The surface this binder covers is a stretch of beta strands, bordered by loops and a piece of helix. It belongs to a pyridoxamine 5'-phosphate oxidase N-terminal domain-containing protein from Clostridia.

Here is the target sequence: MNLEKMKVVIPIHTSGYFATVDGDKADIRGWQLQFIEDGKIYFCTSNKKEVYSQLHNNPNCAFTCSAGGYAFRIRGKAIMVRDKEVTAKIHASIDAQVAAVYPTPDANGFAAFYLEHGEVKHSRNFVSFDRFTF

And here is our starting design, a minibinder of 65 residues: MKKNIEKLIELIKILKIPARRVYILAKKYGPKSPKTIKAFEKFLASFEKTTNQYIYIQTIDNAKN

Computed backbone of the complex, before any changes:
């Protein structure tokens, strides 16, 4: 397994739980993986949400989801997208119900981030466990 | 809320048939039979779909609040 094979297994907009660090505490909530492209795993957020401040203070995070008979545990450091054209590209691909919150790439503090050079632990059908880095 | 409840009812219907089939085949052929294992894999796929839809509801609620 690697990111290219994982990209085939995980649909765009797959929901799961996203964990962040809040000082000396863990925090977690329902979250959506946007897509996987060019060695990066993309997510979106708002600069008005606690997640954004938490990732700024400590970029360590994790995401868990299930897709295609796999359970995935992804961890790494969040890197905020700074390029407005890349932000607009990511915005164009967001879930329609999320787009209601962020009608434009500039609306309501819309921000995108990705994980690069992280680790994925995975299992399939509760019996096949492995890991890889990306 | 009403749309989410209707969606969850549809997910329950998705699980009903594969769950019953696993039970029937396990009783008839045993849990290790190829037929039972194949049916269980189909159940796991259906269960994954329903679980992911439940998580999706939470994710959208979080994005809106």
């Amino acid at each position: 397994m690697n990111l290219e094979k994982m990209k085939v297994v995980i649909p765009i907009h797959t929901s799961g739980y996203f964990a962040t660090v809040d000082g000396d505490k863990a925090d977690i909530r329902g979250w959506q993986l946007q897509f996987i492209e060019d060695g990066k795993i993309y997510f979106c957020t708002s600069n008005k949400k606690e997640v954004y401040s938490q990732l700024h203070n400590n970029p360590n995070c994790a995401f868990t989801c299930s897709a295609g008979g796999y359970a995935f545990r992804i961890r790494g450091k969040a890197i905020m997208v700074r390029d407005k054209e890349v932000t607009a590209k990511i915005h164009a691909s967001i879930d329609a119900q999320v787009a209601a919150v962020y009608p434009t790439p500039d609306a309501n503090g819309f921000a995108a981030f990705y994980l690069e050079h992280g680790e994925v632990k995975h299992s399939r059908n509760f019996v096949s466990f492995d890991r890889f880095t990306f | 809320m009403k749309k989410n409840i209707e969606k969850l009812i549809e997910l329950i219907k998705i699980l009903k048939i594969p769950a019953r089939r696993v039970y029937i085949l396990a009783k008839k052929y045993g849990p290790k039979s190829p037929k039972t294992i194949k049916a269980f894999e189909k159940f796991l796929a259906s269960f994954e779909k329903t679980t992911n839809q439940y998580i999706y509801i939470q994710t959208i609620d979080n994005a809106k609040n």

All the structures and binding outcomes here are computed, not measured. A script chooses the substitutions, and each trial is compared with the best design so far, which we'll call the parent. The starting design has no reliable placement on the target, so we can't say what its residues touch.

We begin with Glu48Gln, which removes a negative charge from the binder's second helix. It probably impairs binding. The variant has no trustworthy pose either, so there are no contacts to tell us why.

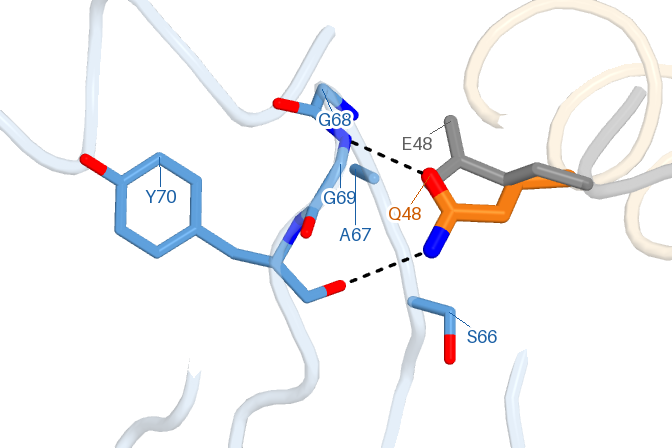
Binder Glu48Gln, with the old side chain gray and the new one orange, beside target Ser66 through Tyr70 in blue. Here and below, any dashes link polar atoms that lie close in one sampled model; the description keeps to bonds found in a majority of the models.

Trial two is Asn65Gln, which lengthens the binder's terminal side chain by one carbon. Here the substitution keeps predicted binding about steady, and we leave it behind. Gln65 just grazes target Lys49, presumably too lightly to matter.

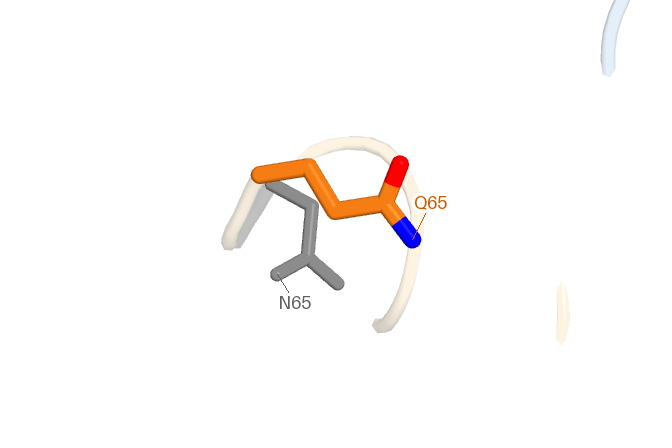
Binder Asn65Gln, with no target residue near enough to draw.

Next, Glu48Phe trades the binder's glutamate for an aromatic ring. What it does, basically, is reduce predicted binding. The binder's placement stays uncertain, and so does the reason.

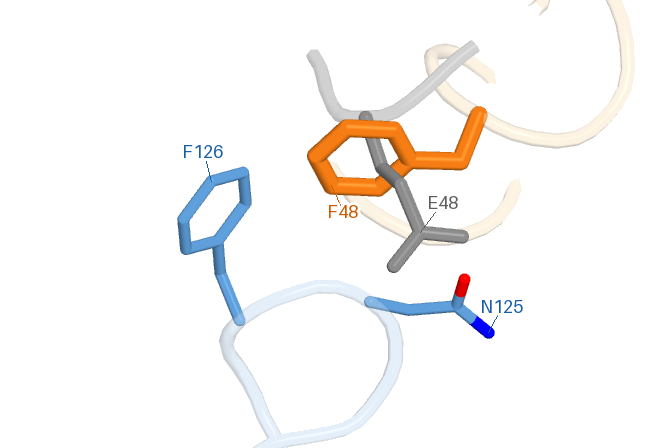
Binder Glu48Phe near target Asn125 and Phe126, with the old binder laid onto the new pose.

Trial four, Glu48Tyr, tries a ring that carries a hydroxyl. The computed verdict is an impaired binder, again without a dependable pose. Since an amide and two rings all fall short, we might infer that the acid itself is useful.

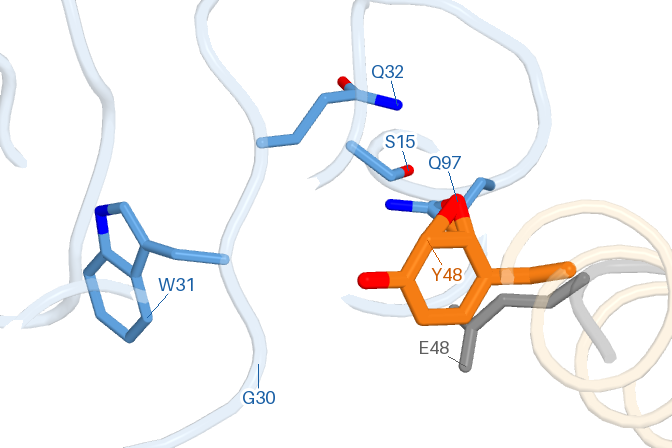
Binder Glu48Tyr near target Ser15, Trp31, Gln32 and Gln97, with the old binder overlaid on the new pose.

Let's talk about Tyr56Val, which replaces a large ring on the binder's second helix with a small, branched side chain. It is predicted to hurt binding. We have no reliable contacts to consult, though valine's poor fit with helices could contribute.

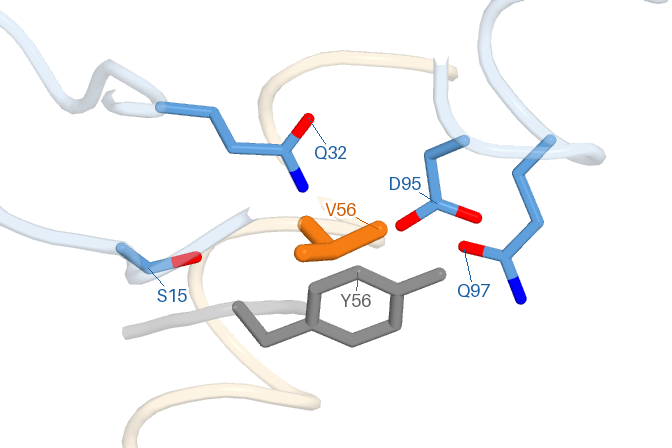
Binder Tyr56Val with target Ser15, Gln32, Asp95 and Gln97.

Trial six combines Glu48Tyr with Gln58His, further along the same helix. The binder bearing this pair is predicted to underperform the parent. No clear pose emerges, and we can't read the histidine's own effect.

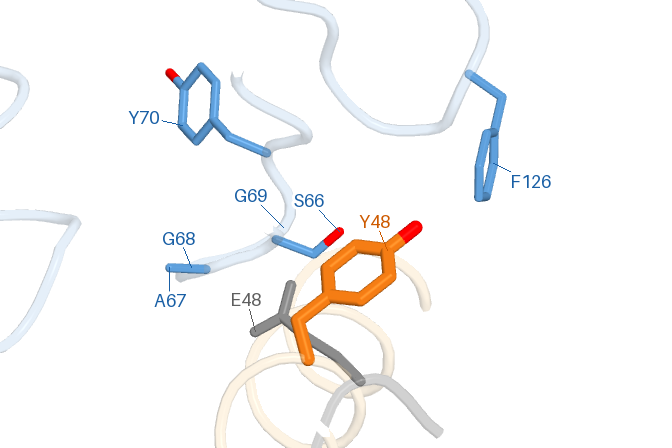
Binder Glu48Tyr beside target Ser66 through Tyr70 and Phe126.

Now take Ala63Arg, which puts a long, positive side chain near that helix's end. It probably impairs binding. With the placement still unresolved, the cause is unknown, and the starting design remains the parent.

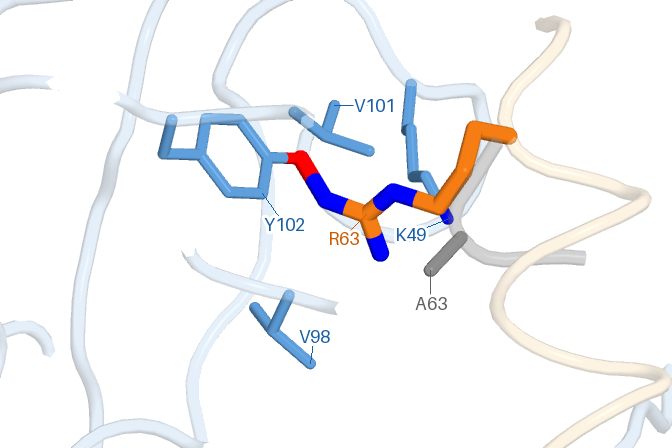
Binder Ala63Arg with target Lys49, Val98, Val101 and Tyr102.

Trial eight changes two asparagines on the second helix: Asn52Gln adds length, and Asn62Glu adds length and a negative charge. Here the pair raises predicted binding, and both go into the new parent.

Now we have a pose to read. Binder Gln52 hydrogen-bonds to the backbone of target Ser15 and Ser66, in the strands. Binder Glu62 rests against target Arg29 and Trp31, and makes both a salt bridge and a backbone hydrogen bond with Lys49, in a target loop. Two separated anchors could plausibly hold the helix in place, but this trial can't divide the credit.

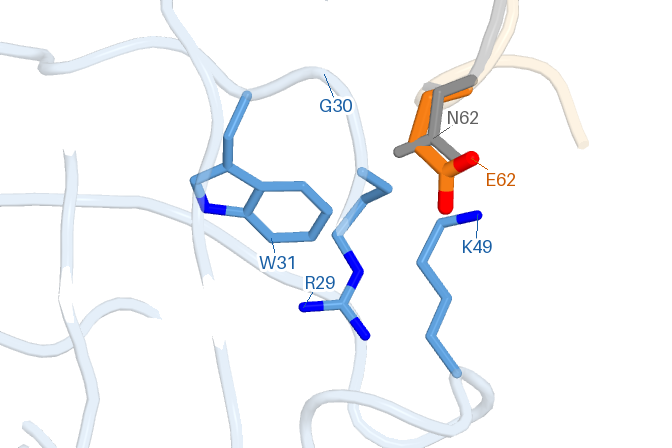
Binder Asn62Glu among target Arg29, Gly30, Trp31 and Lys49.

Trial nine pairs Pro18Ala with Lys64Arg. Pro18, in the binder's first helix, has no lasting contact with the target, while Lys64, in the second, brushes target Val101. What the pair does, basically, is boost predicted binding, so we carry both forward.

Ala18 still makes no consistent contact, and Arg64 hydrogen-bonds to Gln97 on the target's helix. Alanine may steady the first helix by supplying the backbone NH that proline lacks, and arginine offers a broader hydrogen-bonding tip than lysine. Either or both could be responsible.

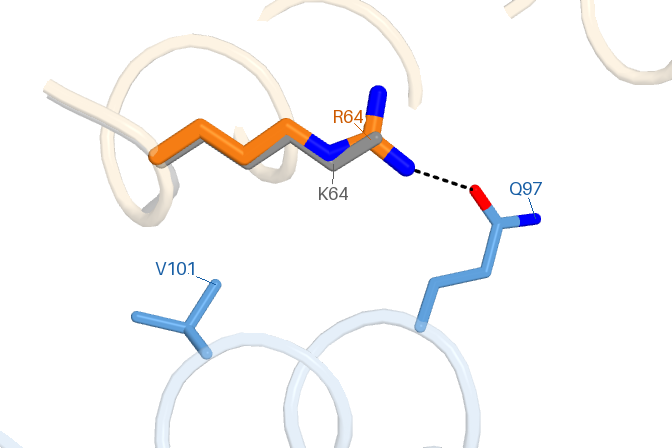
Binder Lys64Arg beside target Gln97 and Val101.

Trial ten brings Leu44Met together with Ala63Arg, both on the second helix. In the parent, Leu44 leans on target Phe126, and Ala63 lightly touches target Val101 and Tyr102. The computed verdict is a severely impaired binder.

Met44 still meets Phe126, Arg63 presses on target Val98, and binder Gln52 gains packing with target Ser15. But binder Gln58 loses its packing on target Tyr17, and binder Glu62 loses both its Trp31 packing and its Lys49 salt bridge. The bulky arginine may be shifting this end of the helix, which would fit its earlier showing alone, although we can't clear the methionine.

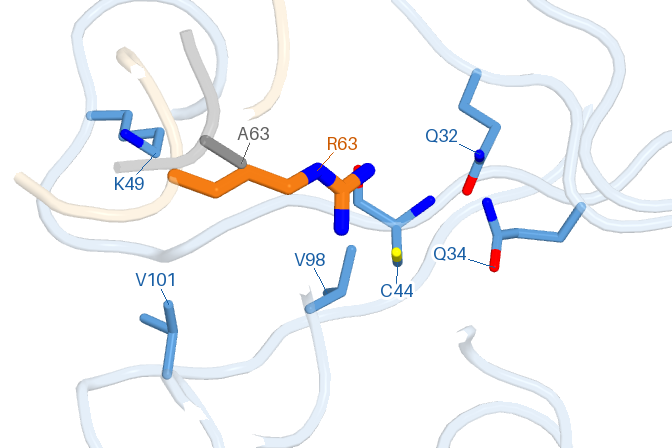
Binder Ala63Arg among target Gln32, Gln34, Cys44, Lys49, Val98 and Val101.

Let's talk about Arg64Gln, which replaces the binder arginine that hydrogen-bonds to target Gln97. It is expected to hurt binding. The shorter, neutral glutamine only skims target Gln97 and Val101, and the hydrogen bond is gone, suggesting that arginine's reach or charge is useful.

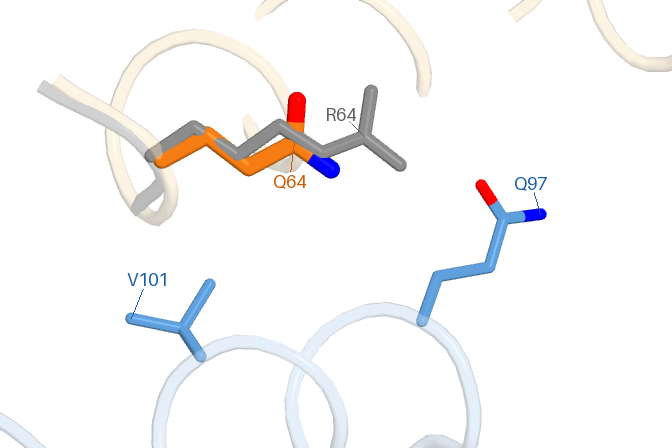
Binder Arg64Gln beside target Gln97 and Val101.

Trial twelve, Glu48Arg, reverses a charge. In this parent, Glu48 lies against target Ser66 and Ala67 and hydrogen-bonds to the backbone of Gly68 and Gly69, in the adjoining loop. The substitution probably impairs binding.

Arg48 keeps only a glancing contact with Gly69, and binder Gln52 loses its hydrogen bond to the Ser66 backbone. A carboxylate is a strong acceptor for backbone NH groups, whereas arginine's side chain is a donor. A loop that favors such an acceptor would also account for the glutamine, phenylalanine and tyrosine results.

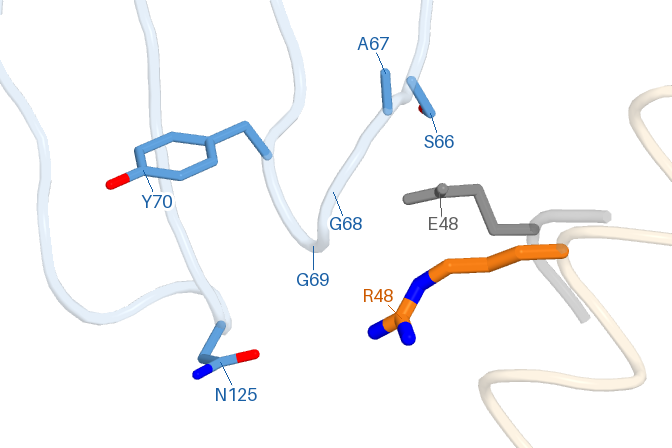
Binder Glu48Arg beside target Ser66 through Tyr70 and Asn125.

Next, Glu62Asn restores a starting residue. The binder's glutamate sits against target Arg29, Trp31 and Lys49, with a salt bridge and a backbone hydrogen bond to that lysine. Here the substitution lowers predicted binding.

Asn62 keeps the Arg29 contact and the backbone bond, and adds a hydrogen bond to the backbone of target Gly30. Binder Asn65 also gains a backbone hydrogen bond to Lys49. But the salt bridge and the packing on Trp31 and Lys49 disappear, and the new bonds apparently don't make up for them. Glu62 stays.

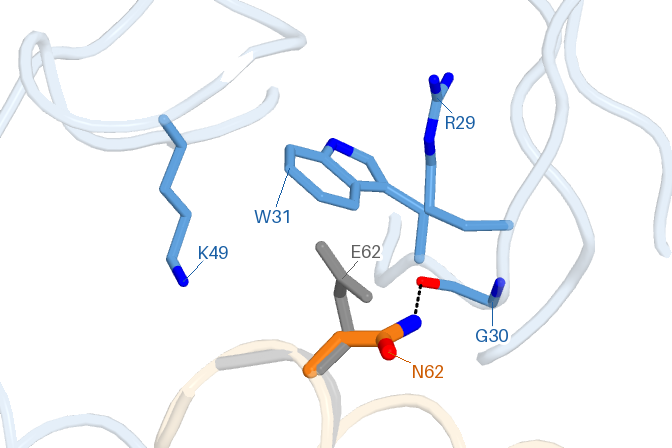
Binder Glu62Asn among target Arg29, Gly30, Trp31 and Lys49.

Gln52Asn is also a reversion, shortening the binder side chain that hydrogen-bonds to the backbone of target Ser15 and Ser66. What it does, basically, is boost modelled binding, and this variant becomes the parent.

Asn52 keeps only the bond to Ser66, so the contacts don't explain the gain; perhaps the shorter amide fits with less strain. Together, the two reversions suggest that trial eight owed its improvement to Glu62.

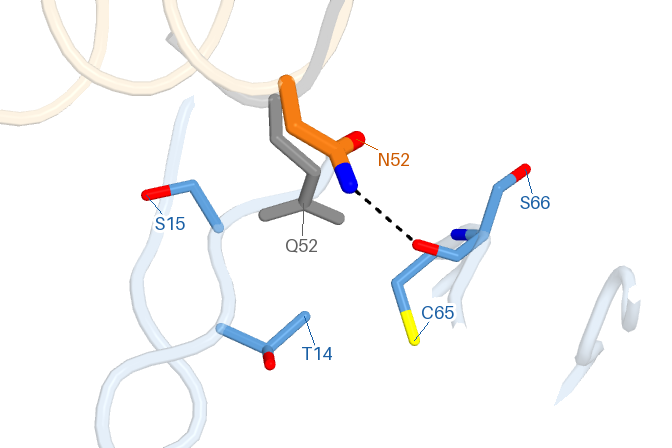
Binder Gln52Asn with target Thr14, Ser15, Cys65 and Ser66.

Trial fifteen, Thr59Val, swaps a hydroxyl for a methyl on the second helix. Binder Thr59 sits on the target strand at Gly30, Trp31 and Gln32, and hydrogen-bonds to the Trp31 backbone. The computed verdict is an improved binder, and we keep the valine.

Val59 nestles against target Ser15, Gly30 and Trp31, giving up the hydrogen bond and the Gln32 contact. The two side chains are nearly the same shape, so a likely explanation is that burying the hydroxyl costs more than its hydrogen bond repays.

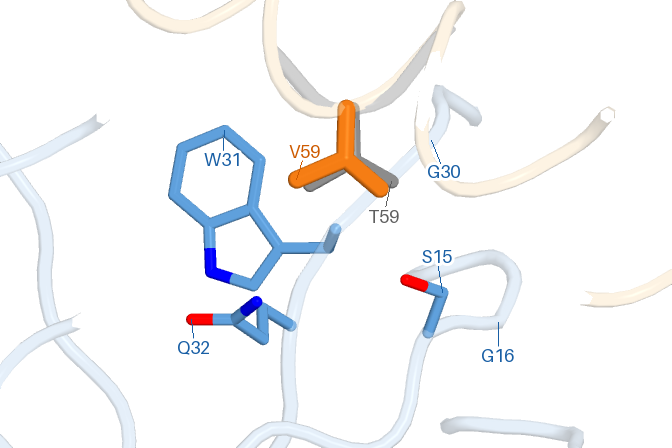
Binder Thr59Val with target Ser15, Gly16, Gly30, Trp31 and Gln32.

Let's talk about Arg64Glu, a charge reversal where the current parent's arginine only brushes target Gln97 and Val101. It is predicted to hurt binding. Glu64 retains just a faint touch on Val101. Such light contacts explain little, though both glutamine and glutamate give up length and positive charge, and either property might matter.

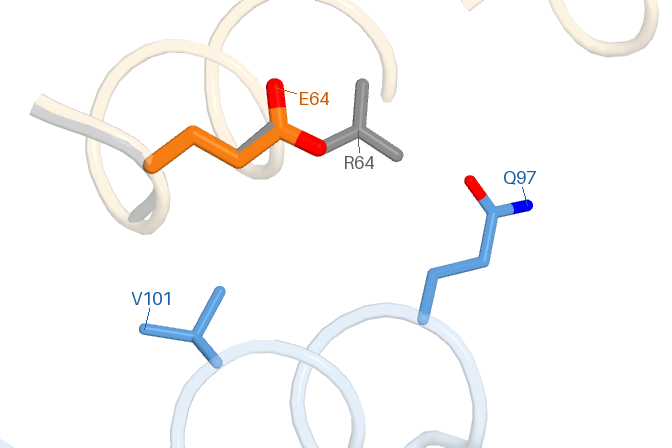
Binder Arg64Glu beside target Gln97 and Val101.

Trial seventeen, Val59Ile, adds one carbon to the side chain seated on target Ser15, Gly30 and Trp31. The binder bearing it is predicted to underperform the parent by a wide margin.

Ile59 keeps those contacts and reaches target Gln32, but binder Gln58 loses its packing on target Tyr17, and binder Glu62 comes away from target Arg29 and Trp31. The space seems to fit valine closely, so the extra carbon may prop the helix off the strands.

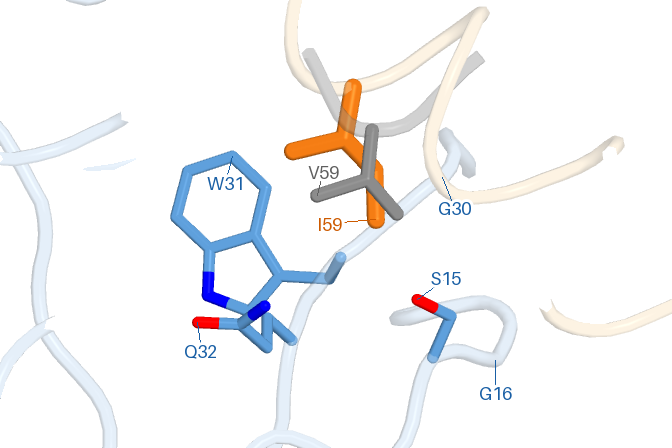
Binder Val59Ile with target Ser15, Gly16, Gly30, Trp31 and Gln32.

The best design overall is therefore the one from trial fifteen, carrying Pro18Ala, Thr59Val, Asn62Glu and Lys64Arg, with position 52 back at asparagine. It is predicted to bind far better than the start, and its interface is modelled with confidence.

Here is its sequence: MKKNIEKLIELIKILKIAARRVYILAKKYGPKSPKTIKAFEKFLASFEKTTNQYIYIQVIDEARN

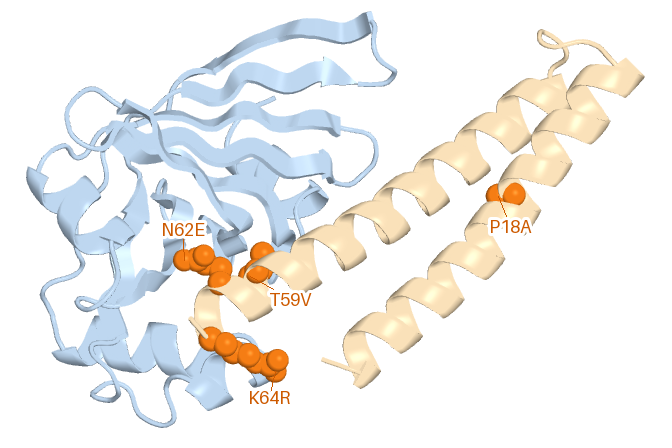
The whole final complex, with the target pale blue, the binder pale orange and the side chains that differ from the start as orange spheres.

So what does this target want? The predictions favor a helix laid across its strands and held by two glutamates: binder Glu48 at the backbone of target Gly68 and Gly69, and binder Glu62 at target Lys49, Arg29 and Trp31. Between them, they favor a short amide at binder position 52 and a compact, nonpolar valine at 59. At the edge, position 64 does better with arginine than with glutamine or glutamate.

The rest of the modelled interface is less well tested. Binder Ile55 covers target Ser15, Gly16 and Tyr17, and binder Gln58 packs against Tyr17 and hydrogen-bonds to it. Binder Tyr56, which fares better than valine, does the same with target Asp95 and Gln97, while binder Asn4 and Ile60 also meet Gln97.

The predictions argue against giving up either glutamate, against enlarging Val59 to isoleucine, and against arginine in place of Ala63. They favor side chains that fit their own spot while leaving their neighbors' contacts intact, even when that means giving up a hydrogen bond.